# A helical minibinder against a Nitrospirota cytochrome c

The target was a cytochrome c from Nitrospirota, or possibly one domain of it, and the binder was a 91-residue miniprotein.

Target sequence: MIRQAAVPLLFFSALLASGCAEPKTASGINGVTPVHLPDVRTPVQLDADARQEHRAVMLQHLETVQAIVAALADEDYRLAQGLTETHLGFFMHRHAMARQQPENFPPAYHDLAMAHHEAAEKLADAMPSRDLKQILPEFNKVLKACVACHLEYKLRSS

Starting design: SELEELIDEFEDKMFESEDLLHAISSKISEEVTNEIYRLEYSAFRKYRKAVDNYDDNGDEESEKDAIKKIKKLIKKIDKIIALIKKLRKNN

A model of the two together, with the target as the first chain:
Amino acid sequence: MIRQAAVPLLFFSALLASGCAEPKTASGINGVTPVHLPDVRTPVQLDADARQEHRAVMLQHLETVQAIVAALADEDYRLAQGLTETHLGFFMHRHAMARQQPENFPPAYHDLAMAHHEAAEKLADAMPSRDLKQILPEFNKVLKACVACHLEYKLRSS
Amino acid sequence: SELEELIDEFEDKMFESEDLLHAISSKISEEVTNEIYRLEYSAFRKYRKAVDNYDDNGDEESEKDAIKKIKKLIKKIDKIIALIKKLRKNN
Repeated sequence: MIRQAAVPLLFFSALLASGCAEPKTASGINGVTPVHLPDVRTPVQLDADARQEHRAVMLQHLETVQAIVAALADEDYRLAQGLTETHLGFFMHRHAMARQQPENFPPAYHDLAMAHHEAAEKLADAMPSRDLKQILPEFNKVLKACVACHLEYKLRSS
Repeated sequence: SELEELIDEFEDKMFESEDLLHAISSKISEEVTNEIYRLEYSAFRKYRKAVDNYDDNGDEESEKDAIKKIKKLIKKIDKIIALIKKLRKNN
């Protein structure tokens, strides 16, 4: 049983690395004008291991956002609080950034990252209210910070 | 200091626990993943509370209290890590 899981995981990892969001980002989503002009984002140069770690962390952030939405849909505000605090806040950031060659990111990137994690801490603080009218504005601020960083920066191919 | 060393140890083990849980999350159910995470977060919140109490008071009593509590919480995280490793071996 364990041997079967190992083989699918290897194929799944390869597919994720090659297929991350590519087919859908250019398709144009009803009334939304995606950026499909030349890529003018600021490149960040990382070695291969740091790039792989950065991509894994970005996938983990997306997975966390999805899990928070699922927790809120289940009215599990304690789980939503925990996921926000430990996976989007400063706790995980310190661990993850240390493995991504933090010296290779420009200071403005670190400013955006700090603002993102500060917004995540405030979102976590709002979860105990159990009130979506208090939670969703803070969640929107977190997502805006994610988008702002992704609109500005890209990883350079080695 | 002893407290600073314990803080570093707890945080390193919490990161290890999170990395291990994420690595197996595709092989176990979401319900099991969330239940293990609730155990981790319970320990993390108690850890944060002990550290915040020391930061707020800064006296010898709060330092000794934080040391005592964090030692227990490290044992809790070690058990969670062992649980995740057992689940990894069985999946």

The starting design laid two helices across a largely helical face of the target. Helix 1 covered target H87, F91, M92 and H95, with polar links to E63 and R94. Helix 2 ran along the target's R78 to H87 stretch and formed salt bridges with D76 and E85.

All structures and effects described here were computed, not measured by experiment. Each mutant was built on the best design so far, called the template.

## 1. R38->W + F44->I

Binder R38 formed a salt bridge with target D76, and F44 lay against target E85, T86 and F91. Engineered into the template, these substitutions were predicted to loosen binding greatly. No reliable pose emerged. Losing the charge pair may have mattered, but the two effects could not be separated.

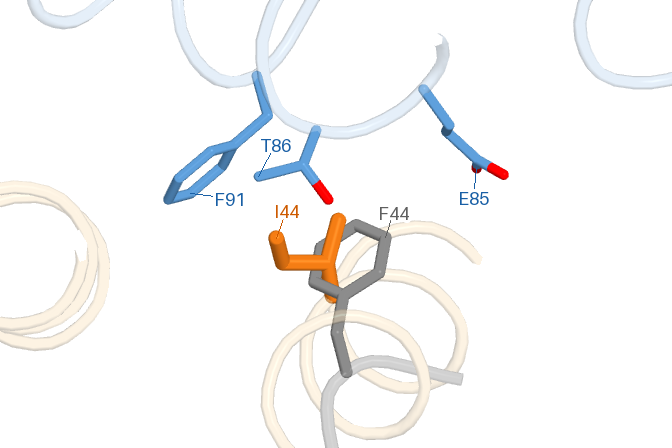
F44->I beside target E85, T86 and F91, with the old side chain gray, the new one orange and target residues blue. Each close-up shows one of several predicted models, with close polar atoms joined by dashes; the description keeps to bonds found in a majority of the models.

## 2. E18->Q + F44->A

Binder E18 rested on target H87 and hydrogen-bonded to it, while F44 covered target E85, T86 and F91. The pair weakened the predicted interaction. Q18 bonded instead to target Q60 and the T86 backbone, and A44 no longer reached E85. The binder shifted, and its Y37 lost backbone hydrogen bonds to target G82 and L83, probably part of the cost.

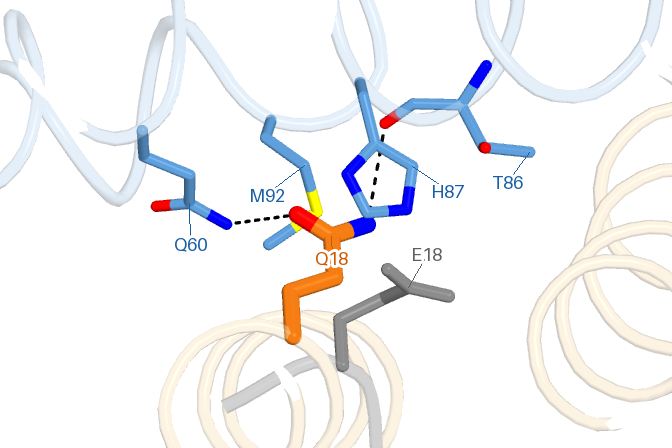
E18->Q with target Q60, T86, H87 and M92.

## 3. F15->I + Y37->W

Binder F15 touched target M92 and H95. Y37 sat among target L79, G82, L83 and H87, hydrogen-bonding to T86 and the nearby backbone. Against the target, this form was predicted to perform better, and it became the template. I15 added target F91 to its contacts. W37 gave up the hydrogen bonds and settled against target A67, L79 and L83, a nonpolar patch that plausibly suited the larger ring.

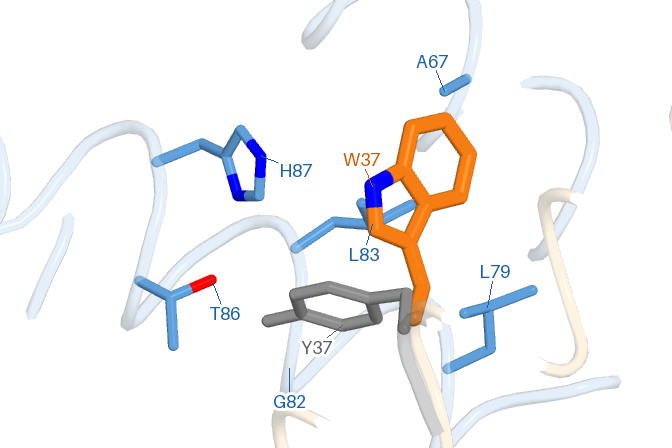
Y37->W with target A67, L79, G82, L83, T86 and H87.

## 4. I15->Y + E18->K + H22->F

On helix 1, I15 touched target F91, M92 and H95, while E18 and H22 hydrogen-bonded to target H87 and E63, respectively. With these substitutions in place, the binder outperformed the template in prediction, and all three were carried forward.

Y15 stretched across target M92, H95, A96 and R99 and hydrogen-bonded to E53. K18 bonded to target T86 and H87 and leaned on M92, while F22 covered target Q60 and E63. Tyrosine and lysine both combine a packing surface with a polar tip, which may suit this mixed surface, though no substitution could be credited alone.

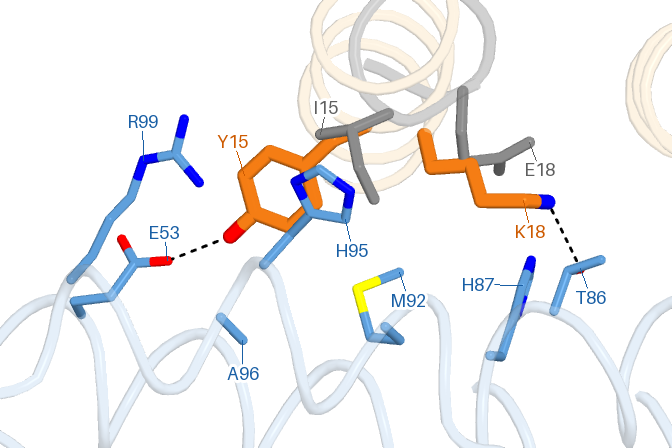
I15->Y and E18->K with target E53, T86, H87, M92, H95, A96 and R99.

## 5. D12->E + F44->V

Binder D12 only grazed target H95, whereas F44 still lay on target E85, T86 and F91. Next to the template, this mutant was predicted to bind better, so it took over. E12 packed and hydrogen-bonded against target H95 and formed a salt bridge with R99, presumably thanks to its extra methylene. V44 kept only target F91, showing that a ring was dispensable there. Binder D8 also paired with target R94, and F10 met target F91.

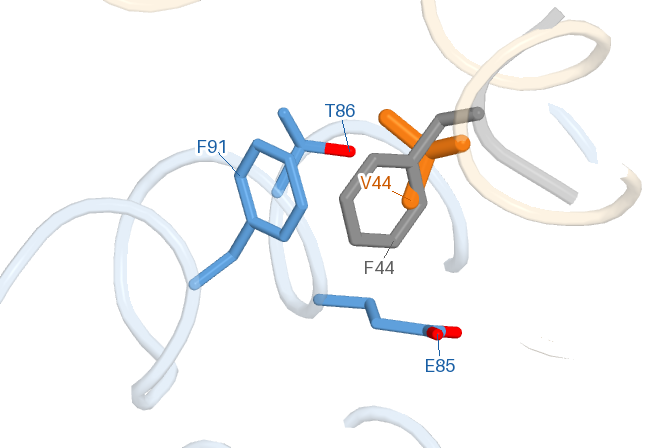
F44->V with target E85, T86 and F91.

## 6. E12->D + Y15->F + E40->I

Binder E12 held target H95 and R99, Y15 bonded to target E53, and E40 just brushed target H87. The computed call was much worse, with no dependable pose. Shortening the acid and removing the hydroxyl could each have undone a polar anchor, but I40 may also have contributed.

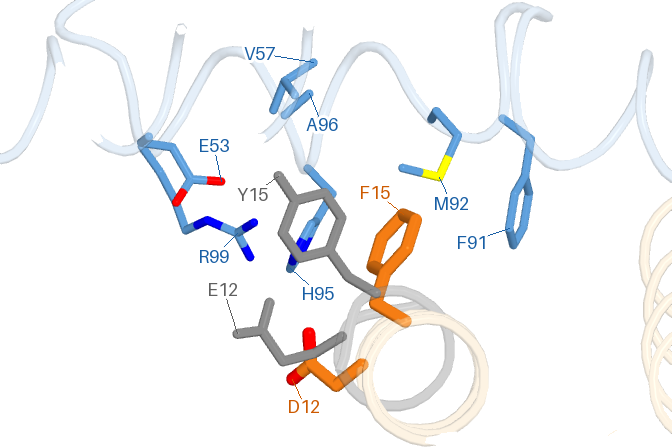
Y15->F and E12->D with target E53, V57, F91, M92, H95, A96 and R99.

## 7. F10->K + F22->L

Binder F10 rested on target F91, and F22 on target Q60, E63 and H87. Introduced into the template, the substitutions loosened predicted binding sharply. The mutant could not be placed with confidence. Two aromatic faces had gone, and lysine was probably a poor neighbor for target F91.

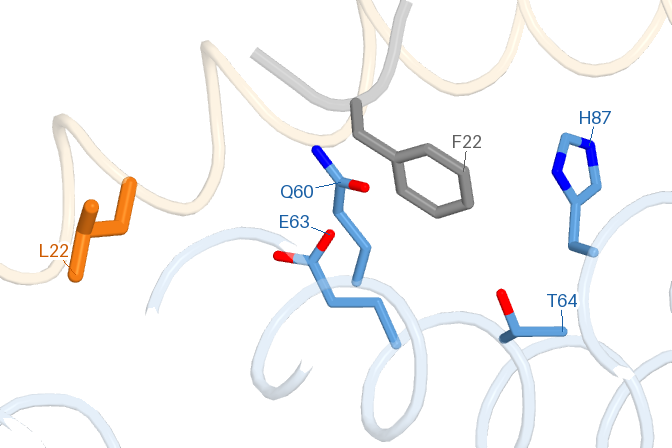
F22->L, laid onto the template's pose, with target Q60, E63, T64 and H87.

## 8. F10->V + F22->H

Here the same binder rings, F10 on target F91 and F22 over target Q60, E63 and H87, became valine and histidine. This greatly weakened the modelled interaction. V10 made no lasting contact, apparently too short to reach. H22 hydrogen-bonded to target E63 and touched L59 and Q60, but left H87. Binder E12 also lost its hydrogen bond to target H95.

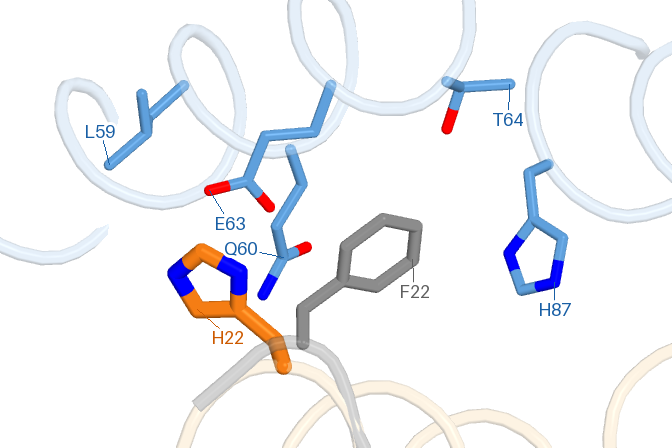
F22->H with target L59, Q60, E63, T64 and H87.

## 9. F10->W + F22->Y

Binder F10, against target F91, and F22, against target Q60, E63 and H87, were both enlarged. This form was predicted to perform worse than the template, though less drastically than the previous two. Both rings kept their partners, and Y22 added hydrogen bonds to target T64 and H87. Binder V44 lost target F91, but the contacts did not clearly explain the decline.

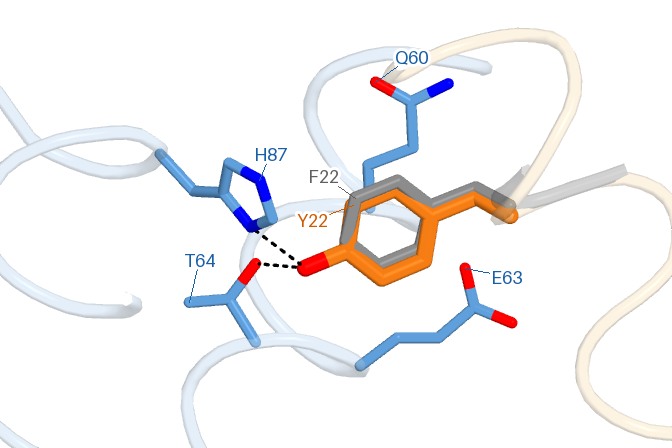
F22->Y with target Q60, E63, T64 and H87.

## 10. M14->Y + K18->Q

Binder M14 touched target F91 and M92. In the current template, K18 bonded to target Q60 and lay along H87 and M92. With these substitutions, the binder was predicted to underperform the template badly. Y14 kept the same partners, and Q18 bonded to target H87 instead of Q60. Neighboring Y15 lost target E53 and A96, suggesting that helix 1 sat less well.

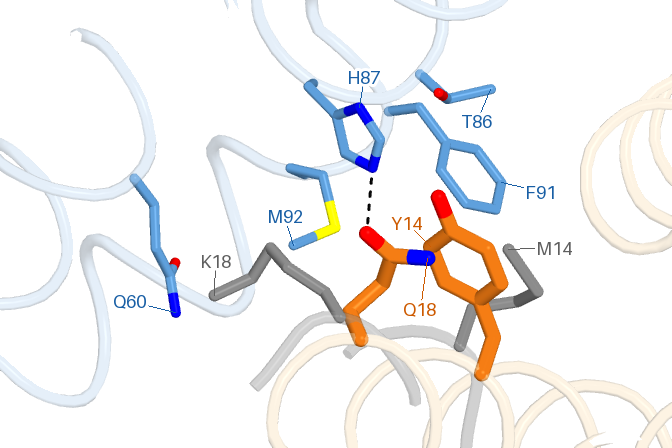
M14->Y and K18->Q with target Q60, T86, H87, F91 and M92.

## 11. E12->D + Y41->W

Binder E12 engaged target H95 and R99, while Y41 covered target R78, Q81, G82 and E85 and hydrogen-bonded to E85. Next to the template, this mutant was predicted to bind far worse. W41 reproduced the tyrosine's contacts, but binder R45 lost its salt bridge to target E85. D12 kept target H95 and missed R99, consistent with a need for glutamate's reach.

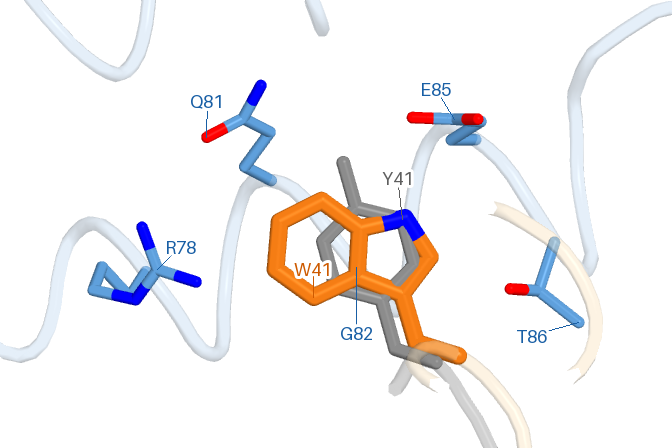
Y41->W with target R78, Q81, G82, E85 and T86.

## 12. K18->M + R48->K

Binder K18 hydrogen-bonded to target Q60, and R48 bridged target E85 and E121. The predicted verdict was far worse. M18 packed against target T86, H87, F91 and M92 but offered no bond to Q60. K48 held only target E85, perhaps because it lacked arginine's broad charged head. Binder E12 also lost target H95 and R99.

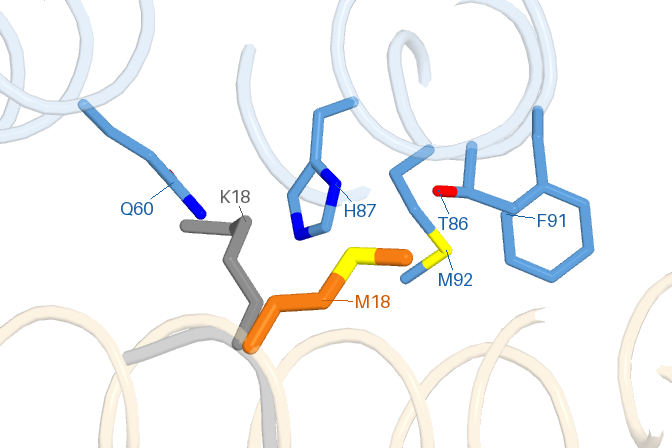
K18->M with target Q60, T86, H87, F91 and M92.

## 13. E30->P + R38->K

Binder E30 scarcely reached target A70, while R38 paired with target D76 and touched L79. Built into the template, these substitutions roughly preserved predicted binding and were not carried forward. P30 had no persistent contact. K38 kept both of arginine's partners, suggesting that either long, positive side chain would serve.

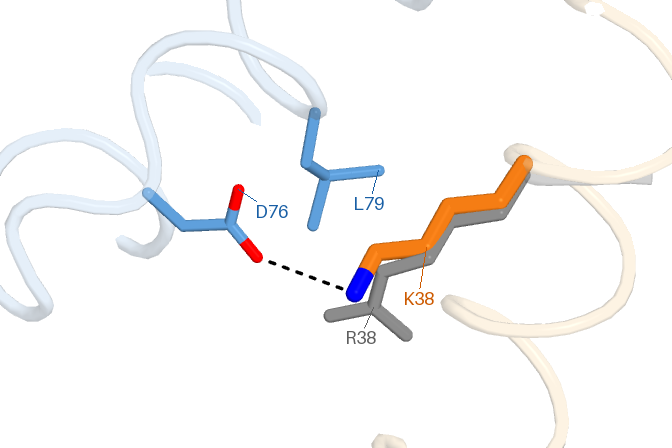
R38->K with target D76 and L79.

## 14. Y15->F + F22->H

Binder Y15 bonded to target E53 through its hydroxyl, and F22 covered target Q60, E63 and H87. The pair markedly weakened the computed interaction. F15 kept its packing but lost the E53 bond. H22 again bonded to target E63 and left H87, and binder E12 lost its polar links to target H95 and R99. Either substitution could have unsettled helix 1.

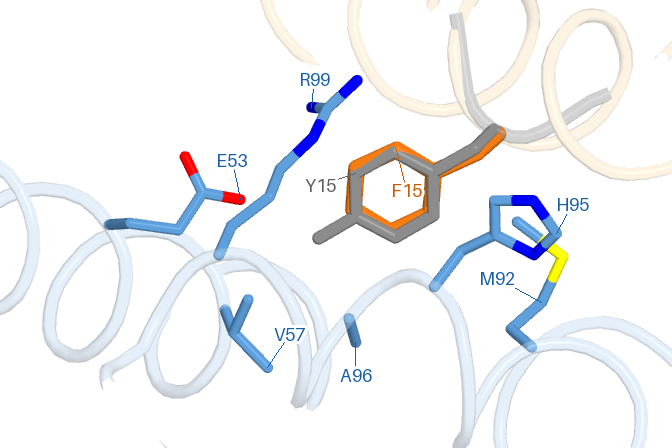
Y15->F with target E53, V57, M92, H95, A96 and R99.

## 15. K18->W + Y41->F

Binder K18 and Y41 hydrogen-bonded to target Q60 and E85, respectively. Against the target, this form was predicted to perform far worse than the template. Both bonds disappeared. W18 still lay on target H87 and M92, but F41 moved toward target L79, L83, T86 and H87, and binder R48 lost target E85. The tyrosine's bond may have helped hold its ring in position.

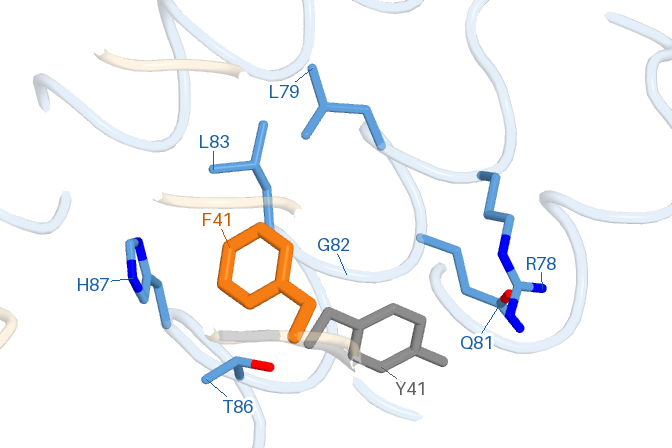
Y41->F with target R78, L79, Q81, G82, L83, T86 and H87.

## The final design

The best design was mutant 5, carrying D12->E + F15->Y + E18->K + H22->F + Y37->W + F44->V. It was predicted to bind far better than the starting design, with a confidently modelled interface.

Final sequence: SELEELIDEFEEKMYESKDLLFAISSKISEEVTNEIWRLEYSAVRKYRKAVDNYDDNGDEESEKDAIKKIKKLIKKIDKIIALIKKLRKNN

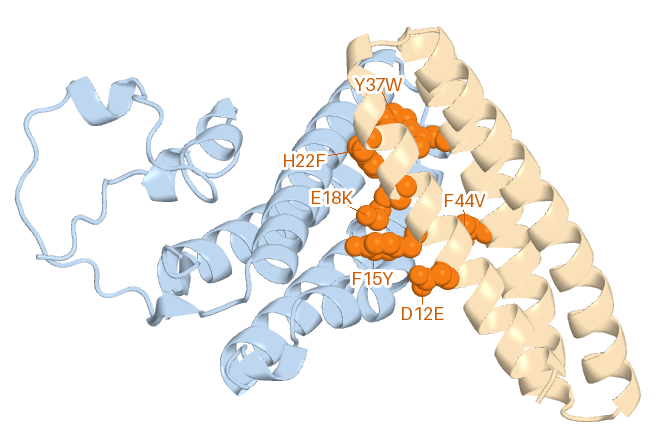
The final complex, with the target pale blue, the binder pale orange and side chains that differ from the start as orange spheres.

## What this target wants

Because substitutions always came in groups, the preferences at single positions are inferences.

On helix 1, the predictions favored nonpolar packing around target F91 and M92, from binder F10 and M14, and a phenylalanine at 22 over target Q60, E63 and H87. They also favored long side chains with polar tips: binder E12 for target H95 and R99, Y15 for E53, and K18 for Q60. Binder D8 and E11 complemented target R94.

On helix 2, they favored tryptophan at 37 against target A67 and L83, and arginine or lysine at 38 opposite target D76. Binder Y41, R45 and R48 gathered around target E85, with R48 also reaching E121. Valine sufficed at 44.

The predictions argued against shortening binder E12, removing the hydroxyls of Y15 or Y41, replacing K18 with an uncharged residue, or giving up the rings at 10 and 22. Extra bulk alone was no reliable gain, since mutants with larger rings at 10, 14, 22 or 41 all fell below their template.